Scientist: An arginine juts from a strand of our target, a bacterial WxL domain-containing protein. The binder is a 94-residue minibinder.

Colleague: All the structures and binding outcomes here are computational predictions, not experimental measurements.

Scientist: These are the sequences we start from.

Target: MKKVLVGFLSLILVGQVSFAQPVSDMAVIPIGITIQNIMRLTITKGGNIEFVFKSADDIANGIGPSAAYVTTGTVVATQAWDLNMVTDAAQFDNEGGTATLPLTTVGYATNGTGPSTGTGVALTALSNTSAVIVNAGAVTNAGTFQIDWECGTGNAPVTVIPNTTAGGRYTLNVILSLGPDL

Starting binder: QRKHYKYQFELSPETEDVEEMLDDFFEEFIRELEEEEEENGGEPSDNIYEFEFLFGGMSEQEQQEFVDLFQERMAREMREYRERRKQRLRQRRQ

Co-folded model of the target and the binder:
Amino acid sequence: MKKVLVGFLSLILVGQVSFAQPVSDMAVIPIGITIQNIMRLTITKGGNIEFVFKSADDIANGIGPSAAYVTTGTVVATQAWDLNMVTDAAQFDNEGGTATLPLTTVGYATNGTGPSTGTGVALTALSNTSAVIVNAGAVTNAGTFQIDWECGTGNAPVTVIPNTTAGGRYTLNVILSLGPDL
Amino acid sequence: QRKHYKYQFELSPETEDVEEMLDDFFEEFIRELEEEEEENGGEPSDNIYEFEFLFGGMSEQEQQEFVDLFQERMAREMREYRERRKQRLRQRRQ
């Protein structure tokens, strides 16, 4: 037995309810905010420090600290920061021979300057182990620091250069790095 | 006149093969130092090198681990560069 089309008349009435839905123009605009931690270290003065011993007085007294033996730099940091320093060798090497000088030949003191300065260190000797030289600097886009170098002075812990030291140029590199304050 | 070189490292927990990235960077960085030394009559150039780290989604400890790794690598590479330079100076002298 075939089913009758009475439901078809009901569908005609339902068909009138099949009018178009209202058009809705809606946009979802996802907004993301990404905050990166930024650490930038820049050397502005004294990226090469050369001590030239030219006289017996230089050997006897050493050289520095003075304005001629200063490294300065700037810091941009989006969180609290430490400035660290390490040498690339355990001693100074003579370029023309086998003689060496100990790391204690050179010393430094640091000062943070400006509004986000951190805490520097009093006179200490170079180290082949990473050392914090400016501690707990604050967030800044214009932080600054200064390193005051001296060589052969006898100001503890800095040692004098022995008067028997072989002539020539003794070198190493100092690596400065900026990191979070832990 | 001094040149300014800027290097930027963008790091996140998704960064893969940090050691390989550093190997590639230092190979290029040291090559550039050696080329500039040659152009400067065998003397190192007095240039300014700026390093910027961008840490995305990394803890302070993870950031410090990268900074320590970078510092260790830089110290090693600079020592090796100085040793090679010392050998070049010896070869120029009789």
């Amino acid at each position: 037995m075939k089913k009758v089309l009475v439901g078809f008349l009901s569908l005609i009435l339902v068909g009138q309810v099949s009018f178009a839905q209202p058009v809705s123009d809606m946009a979802v605009i996802p907004i993301g905010i990404t905050i990166q931690n930024i650490m930038r270290l820049t050397i502005t003065k004294g990226g090469n420090i050369e001590f030239v011993f030219k006289s017996a007085d230089d050997i006897a007294n050493g050289i520095g600290p003075s304005a001629a033996y200063v490294t300065t730099g700037t810091v941009v940091a989006t969180q609290a920061w430490d400035l660290n320093m390490v040498t690339d060798a355990a001693q100074f090497d003579n370029e023309g021979g086998t003689a060496t000088l100990p790391l204690t030949t050179v010393g430094y003191a640091t000062n943070g300057t400006g509004p986000s300065t951190g805490t520097g260190v009093a006179l200490t000797a170079l180290s082949n182990t990473s050392a914090v030289i400016v501690n707990a600097g604050a967030v800044t886009n214009a932080g600054t620091f200064q390193i005051d170098w001296e060589c052969g002075t006898g100001n503890a812990p800095v040692t004098v250069i022995p008067n028997t030291t072989a002539g020539g140029r003794y070198t190493l590199n100092v690596i400065l790095s900026l990191g979070p304050d832990l | 006149q001094r040149k300014h070189y800027k290097y930027q490292f963008e790091l996140s927990p998704e960064t893969e093969d940090v050691e390989e990235m550093l190997d590639d960077f230092f190979e290029e960085f040291i090559r550039e130092l050696e080329e500039e030394e040659e152009e400067n009559g065998g003397e190192p150039s007095d240039n300014i090198y700026e390093f910027e780290f961008l840490f995305g989604g990394m803890s302070e400890q993870e950031q410090q681990e990268f900074v320590d790794l970078f510092q260790e690598r830089m110290a090693r590479e600079m020592r090796e560069y100085r040793e090679r330079r010392k050998q070049r100076l010896r070869q120029r002298r009789q």

Colleague: The binder's second strand runs alongside that arginine, target Arg40, while its second helix lies across target Val86, Asp88 and Ile175.

Scientist: The first step mutates the binder with p.Phe51Leu + p.Glu60Ala. Phe51 grazes target Met39 to Leu41, and Glu60 rests on target Pro180 and Leu182. What happens?

Colleague: It ranks higher and becomes the template, the design we build on. Leu51 and binder Tyr49 gain backbone hydrogen bonds with target Leu41 and Ile43, while Ala60 keeps Pro180. Longer strand pairing probably helps.

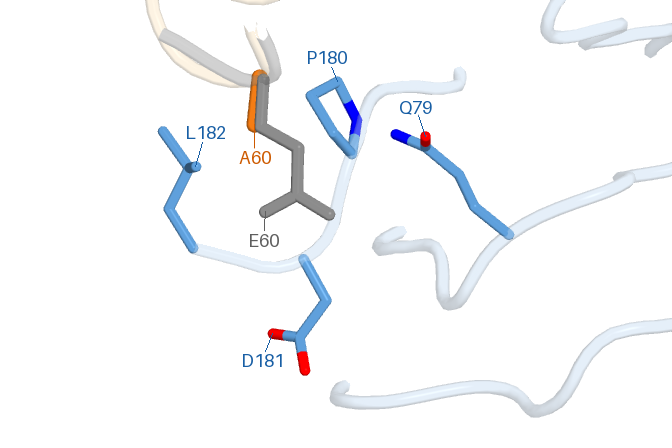
Mutation p.Glu60Ala near target Pro180 and Leu182, with the old side chain gray, the new orange and target residues blue. Dashes in these pictures mark polar contacts in a single prediction; only those that persist from model to model count as bonds in the text.

Scientist: And p.Glu50Leu + p.Leu54Trp? Glu50 touches target Thr42 and salt-bridges Arg40; Leu54 contacts target Gln36 and Ile38.

Colleague: Predicted affinity falls sharply, and no reliable placement emerges. Lost charge pairing or tryptophan's bulk could be responsible.

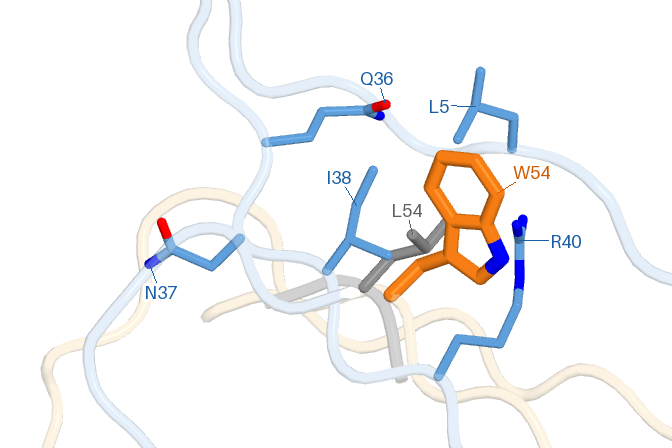
Mutation p.Leu54Trp near target Gln36 and Ile38.

Scientist: What about p.Glu52Asp + p.Gln71Glu? Glu52 touches target Ile38 and salt-bridges Arg40. Gln71 meets target Val86 and hydrogen-bonds to Ser130 and Ser177.

Colleague: It ranks level, so the template stays. Asp52 loses Ile38 but keeps the bridge, and Glu71 retains glutamine's contacts. Preserving the polar bonds seems sufficient.

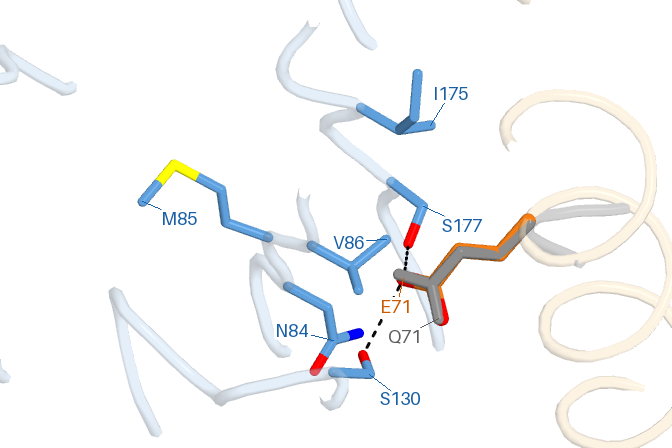
Mutation p.Gln71Glu near target Val86, Ser130 and Ser177.

Scientist: Next is p.Glu83Asp + p.Leu89Val. Glu83 sits near the like-charged target Asp93, and Leu89 brushes target Glu95.

Colleague: Predicted binding hardly moves, and neither is kept. Val89 settles against Glu95, but Asp83 presumably leaves the repulsion unresolved.

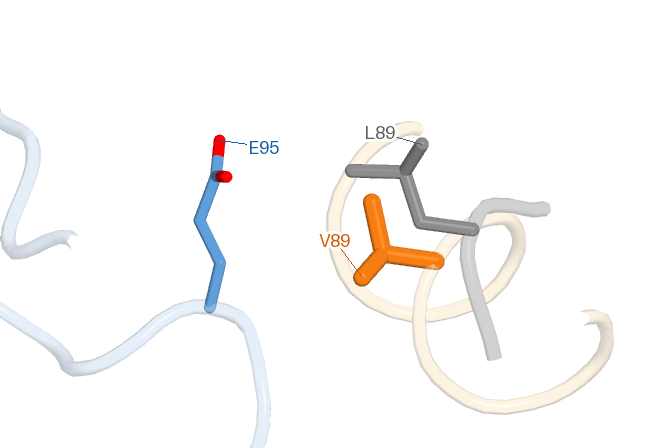
Mutation p.Leu89Val beside target Glu95.

Scientist: How does p.Glu50Leu + p.Phe53Ile fare? Glu50 bridges to target Arg40, and Phe53 pairs backbones with target Met39.

Colleague: It scores below the template. Ile53 stays paired, but Leu50 touches only target Thr42, the binder shifts, and the backbone bonds to target Leu41 and Ile43 disappear. The missing salt bridge may have steadied the strand.

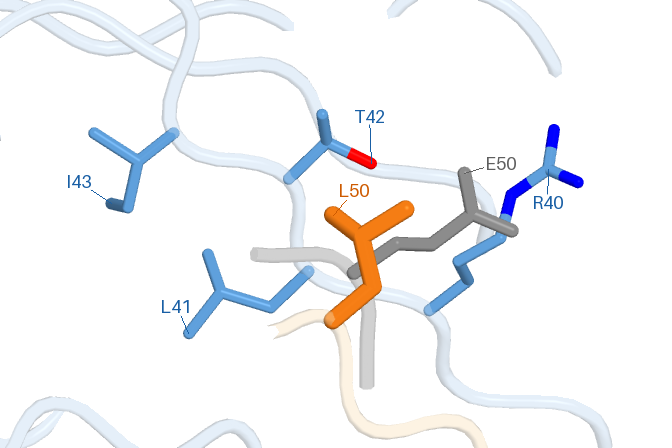
Mutation p.Glu50Leu near target Arg40 and Thr42.

Scientist: Take p.Phe55Thr + p.Gln71Trp. Phe55's backbone bonds to target Asn37, and Gln71's side chain to target Ser130 and Ser177.

Colleague: That ranks far lower, without a trustworthy bound arrangement. Tryptophan may crowd the serines, though losing the ring at binder position 55 could also matter.

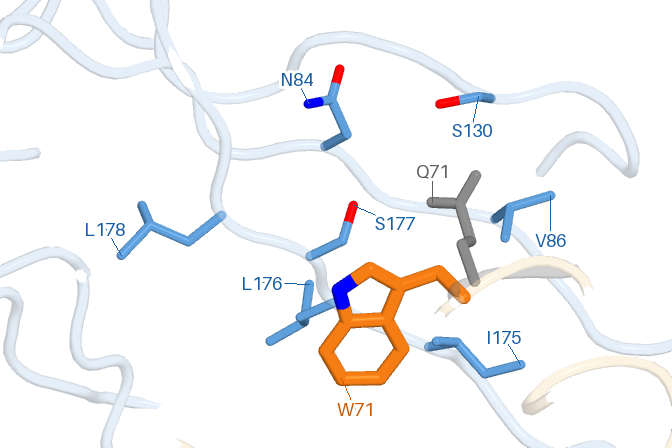
Mutation p.Gln71Trp near target Ser130 and Ser177.

Scientist: And p.Phe55Tyr + p.Ala75Ile? Phe55 pairs with target Asn37, and Ala75 touches target Asp88.

Colleague: The pair is predicted to boost binding and enters the template. Tyr55 adds packing against target Asn37 and Met39, while Ile75 also reaches target Val86 and Ile175. Isoleucine plausibly covers a greasy patch that alanine leaves open.

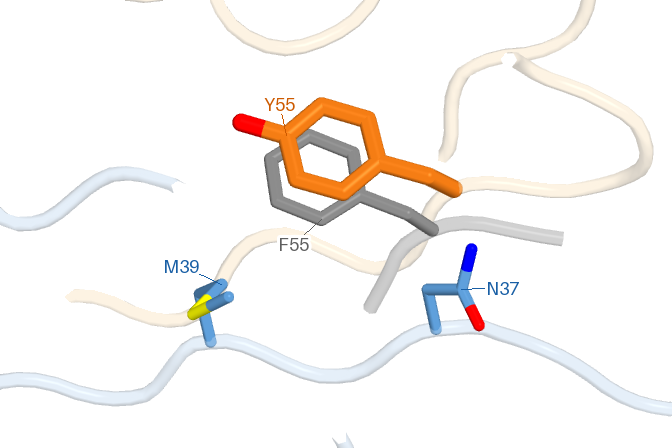
Mutation p.Phe55Tyr beside target Asn37 and Met39.

Scientist: Now p.Ala60Trp + p.Gln61Lys. Ala60 rests on target Pro180, and Gln61 skims target Leu182.

Colleague: Predicted affinity falls. Trp60 trades Pro180 for target Gln79 and Leu182, Lys61 finds no stable partner, and the binder moves. The large ring may dislodge the helix.

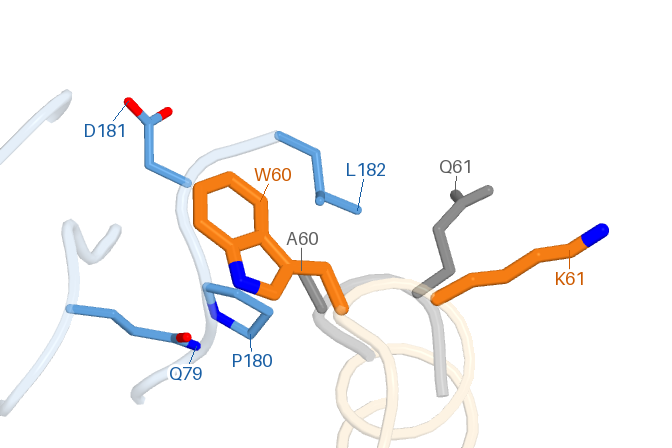
Mutations p.Ala60Trp + p.Gln61Lys near target Gln79, Pro180 and Leu182.

Scientist: What of p.Glu14Ile + p.Leu51Pro? Glu14 grazes target Ser10 and Ile12; Leu51 pairs with target Leu41.

Colleague: It scores far below the template. Ile14 has no lasting contact, the binder shifts, and pairing with target Leu41 and Ile43 breaks. Proline lacks the backbone NH that strand pairing uses, a likely cause.

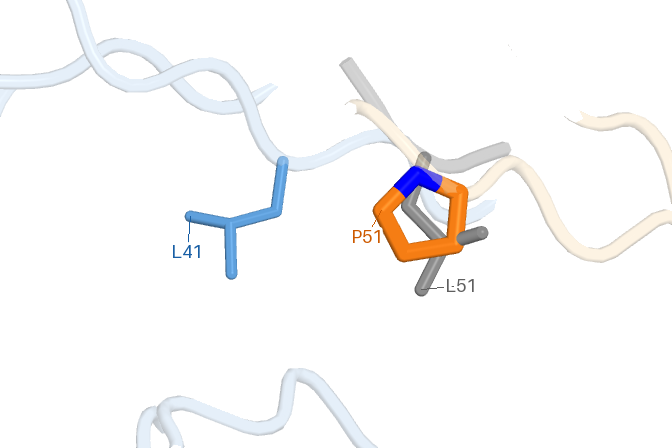
Mutation p.Leu51Pro beside target Leu41.

Scientist: Consider p.His4Arg + p.Lys6Arg. His4 brushes target Met1 and Lys2, and Lys6 brushes target Val4.

Colleague: This ranks lower. Arg4 merely grazes target Thr42, Arg6 approaches target Arg40, and binder Tyr49 loses its backbone bond. Repulsion between the arginines may contribute.

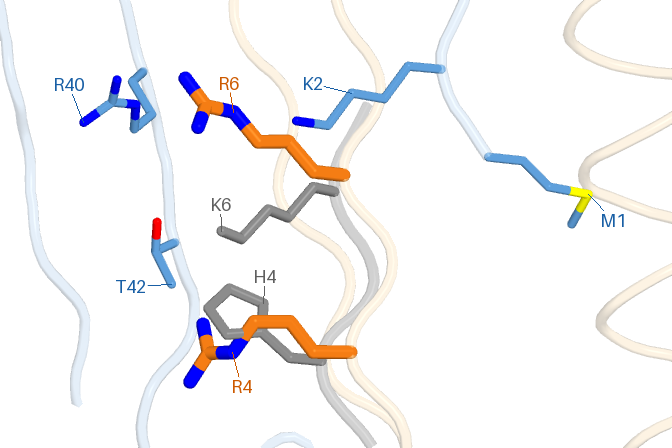
Mutations p.His4Arg + p.Lys6Arg with target Met1, Lys2, Arg40 and Thr42.

Scientist: And p.Glu52Asp + p.Tyr55Phe? Glu52 contacts target Ile38 and Arg40; Tyr55 lies against target Asn37 and Met39.

Colleague: They are predicted to diminish binding. Asp52 keeps its salt bridge but loses Ile38, and Phe55 stops packing against Asn37. Since Asp52 is tolerated in an earlier step, the missing hydroxyl is the likelier cause.

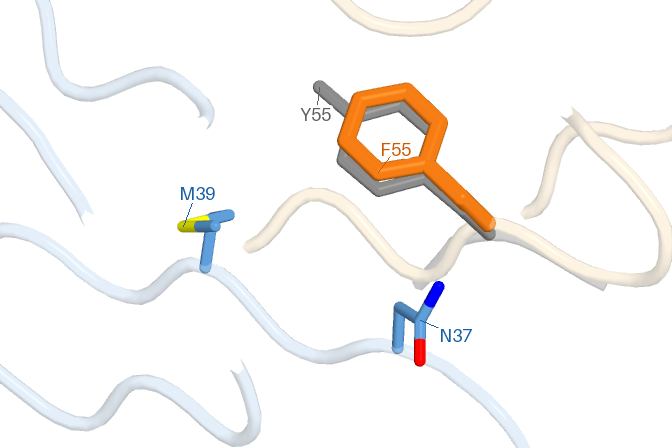
Mutation p.Tyr55Phe beside target Asn37 and Met39.

Scientist: Then p.Glu10Asn + p.Arg82Lys. Glu10 touches target Leu9 here; Arg82 bridges to target Asp88 and Asp93 and rests on Leu172.

Colleague: The result scores below the template. The binder shifts, Asn10 skims target Gln36, and Lys82 holds only Asp88. Arginine's broad charged group probably spans the aspartates better.

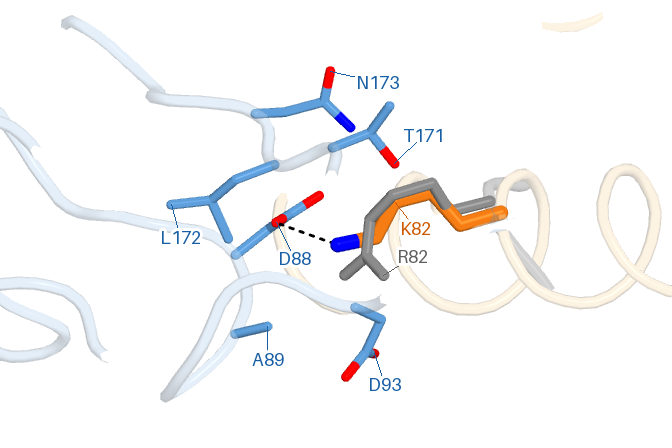
Mutation p.Arg82Lys near target Asp88, Asp93 and Leu172.

Scientist: What follows from p.Pro44Leu + p.Phe53Ile? Pro44 touches target Asn48, and Phe53 pairs with target Met39.

Colleague: Predicted affinity rises, and both join the template. Leu44's backbone hydrogen-bonds to Asn48, Ile53 stays paired, and binder Glu43 gains a salt bridge to target Arg169. Replacing proline may free the loop. Ile53's presence here also suggests Leu50 drives the earlier decline.

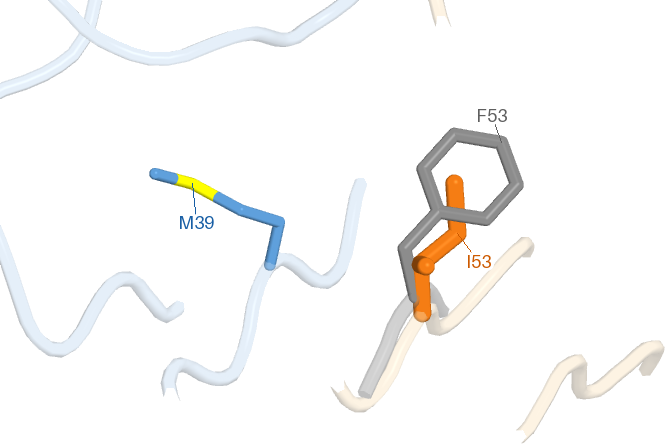
Mutation p.Phe53Ile beside target Met39.

Scientist: Next, p.Glu10Ile + p.Glu52Met. Glu10 now hydrogen-bonds to target Gln36, and Glu52 salt-bridges target Arg40.

Colleague: It ranks much lower. Ile10 loses contact, Met52 touches Arg40 without charge pairing, and the shifted binder loses loop bonds to target Thr44, Gly46 and Asn48. Both glutamates may act as anchors.

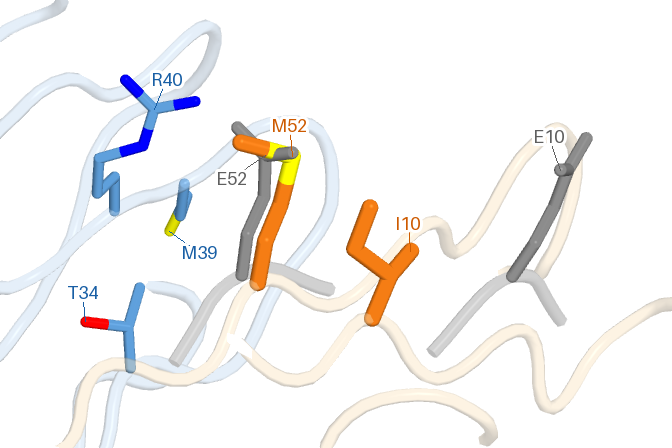
Mutations p.Glu10Ile + p.Glu52Met near target Thr34, Met39 and Arg40, with the old binder overlaid on the new pose.

Scientist: How about p.Glu14Gln + p.Leu51Phe? Glu14 has no stable partner in this template, and Leu51 pairs with target Leu41.

Colleague: Predicted affinity drops. Gln14 stays unengaged and Phe51 keeps the backbone bond, so the contacts don't explain it. Together with the first step, it suggests the ring fits less well than leucine.

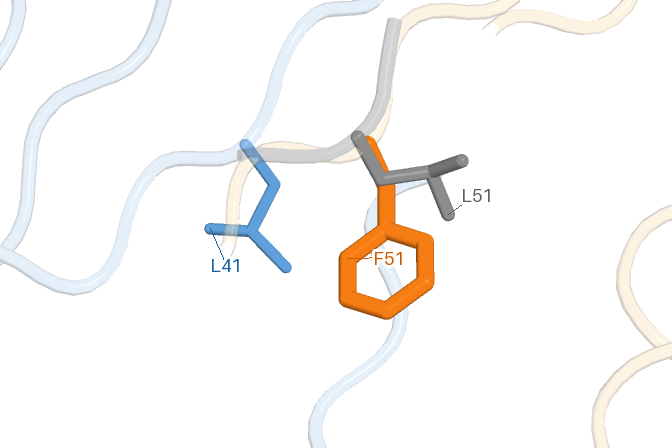
Mutation p.Leu51Phe beside target Leu41.

Scientist: And p.Glu65Phe + p.Lys86Tyr? Glu65 makes no lasting target contact, and Lys86 leans on target Glu95.

Colleague: The ranking is essentially unchanged, so neither carries forward. Phe65 remains unengaged. Tyr86 keeps Glu95 and hydrogen-bonds to target Thr171 and the Asp93 backbone, perhaps only compensating for lysine's lost charge beside these acids.

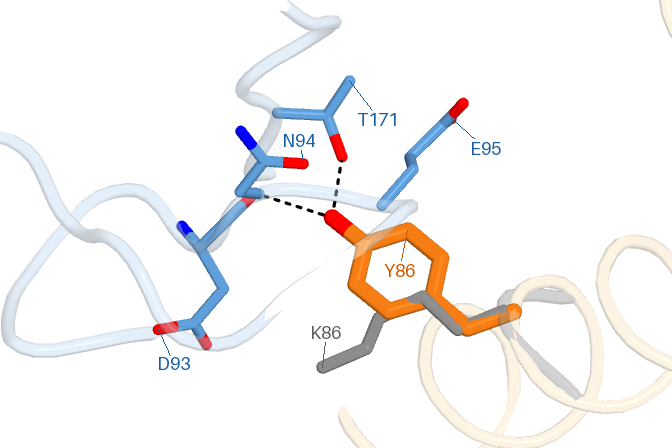
Mutation p.Lys86Tyr near target Asp93, Glu95 and Thr171.

Scientist: What about p.Leu51Met + p.Met78Leu? Leu51 pairs with target Leu41, and Met78 contacts target Asp88 and Asn173.

Colleague: It scores about even, and the template stands. Met51 preserves the pairing, and Leu78 adds target Ile175. These similarly sized hydrophobic residues appear interchangeable.

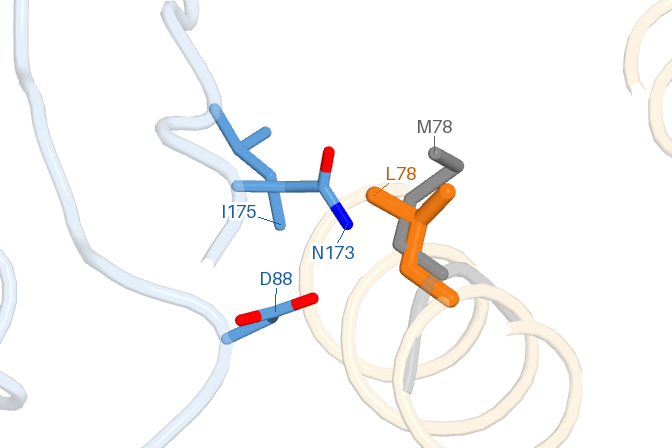
Mutation p.Met78Leu near target Asp88, Asn173 and Ile175.

Scientist: Which design is best overall?

Colleague: The one carrying p.Pro44Leu + p.Phe51Leu + p.Phe53Ile + p.Phe55Tyr + p.Glu60Ala + p.Ala75Ile. It ranks far higher than the start, with a confidently predicted interface.

Its sequence: QRKHYKYQFELSPETEDVEEMLDDFFEEFIRELEEEEEENGGELSDNIYELEILYGGMSAQEQQEFVDLFQERMIREMREYRERRKQRLRQRRQ

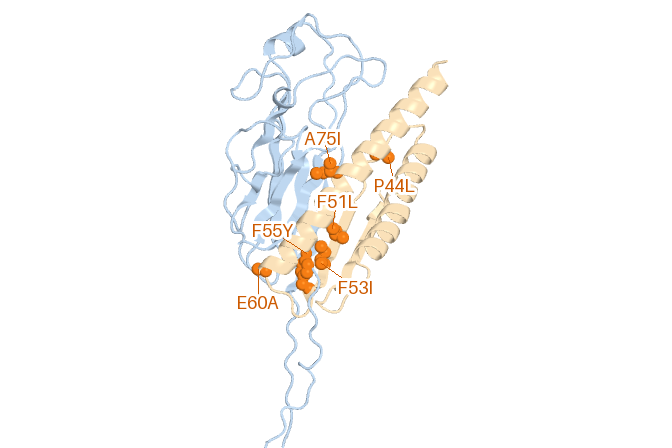
The final complex, with the target pale blue, the binder pale orange and side chains that differ from the start as orange spheres.

Scientist: So what does this target want?

Colleague: Mutations come in pairs, so individual preferences are inferred. The predictions favor a strand whose positions 49, 51, 53 and 55 pair with the backbone of target Ile43, Leu41, Met39 and Asn37. They prefer leucine or methionine at binder position 51, tyrosine at 55, and acids at 50 and 52 for target Arg40. The preceding loop seems to benefit from leucine at 44.

On the binder's helix, they favor a small residue at 60, glutamine or glutamate at 71 for the target's serines, isoleucine at 75 over target Val86 and Ile175, and arginine at 82 for target Asp88 and Asp93. They disfavor proline at binder position 51, tryptophan at 54, 60 or 71, and replacing the acids around target Arg40 with hydrophobic residues or bringing another arginine near it.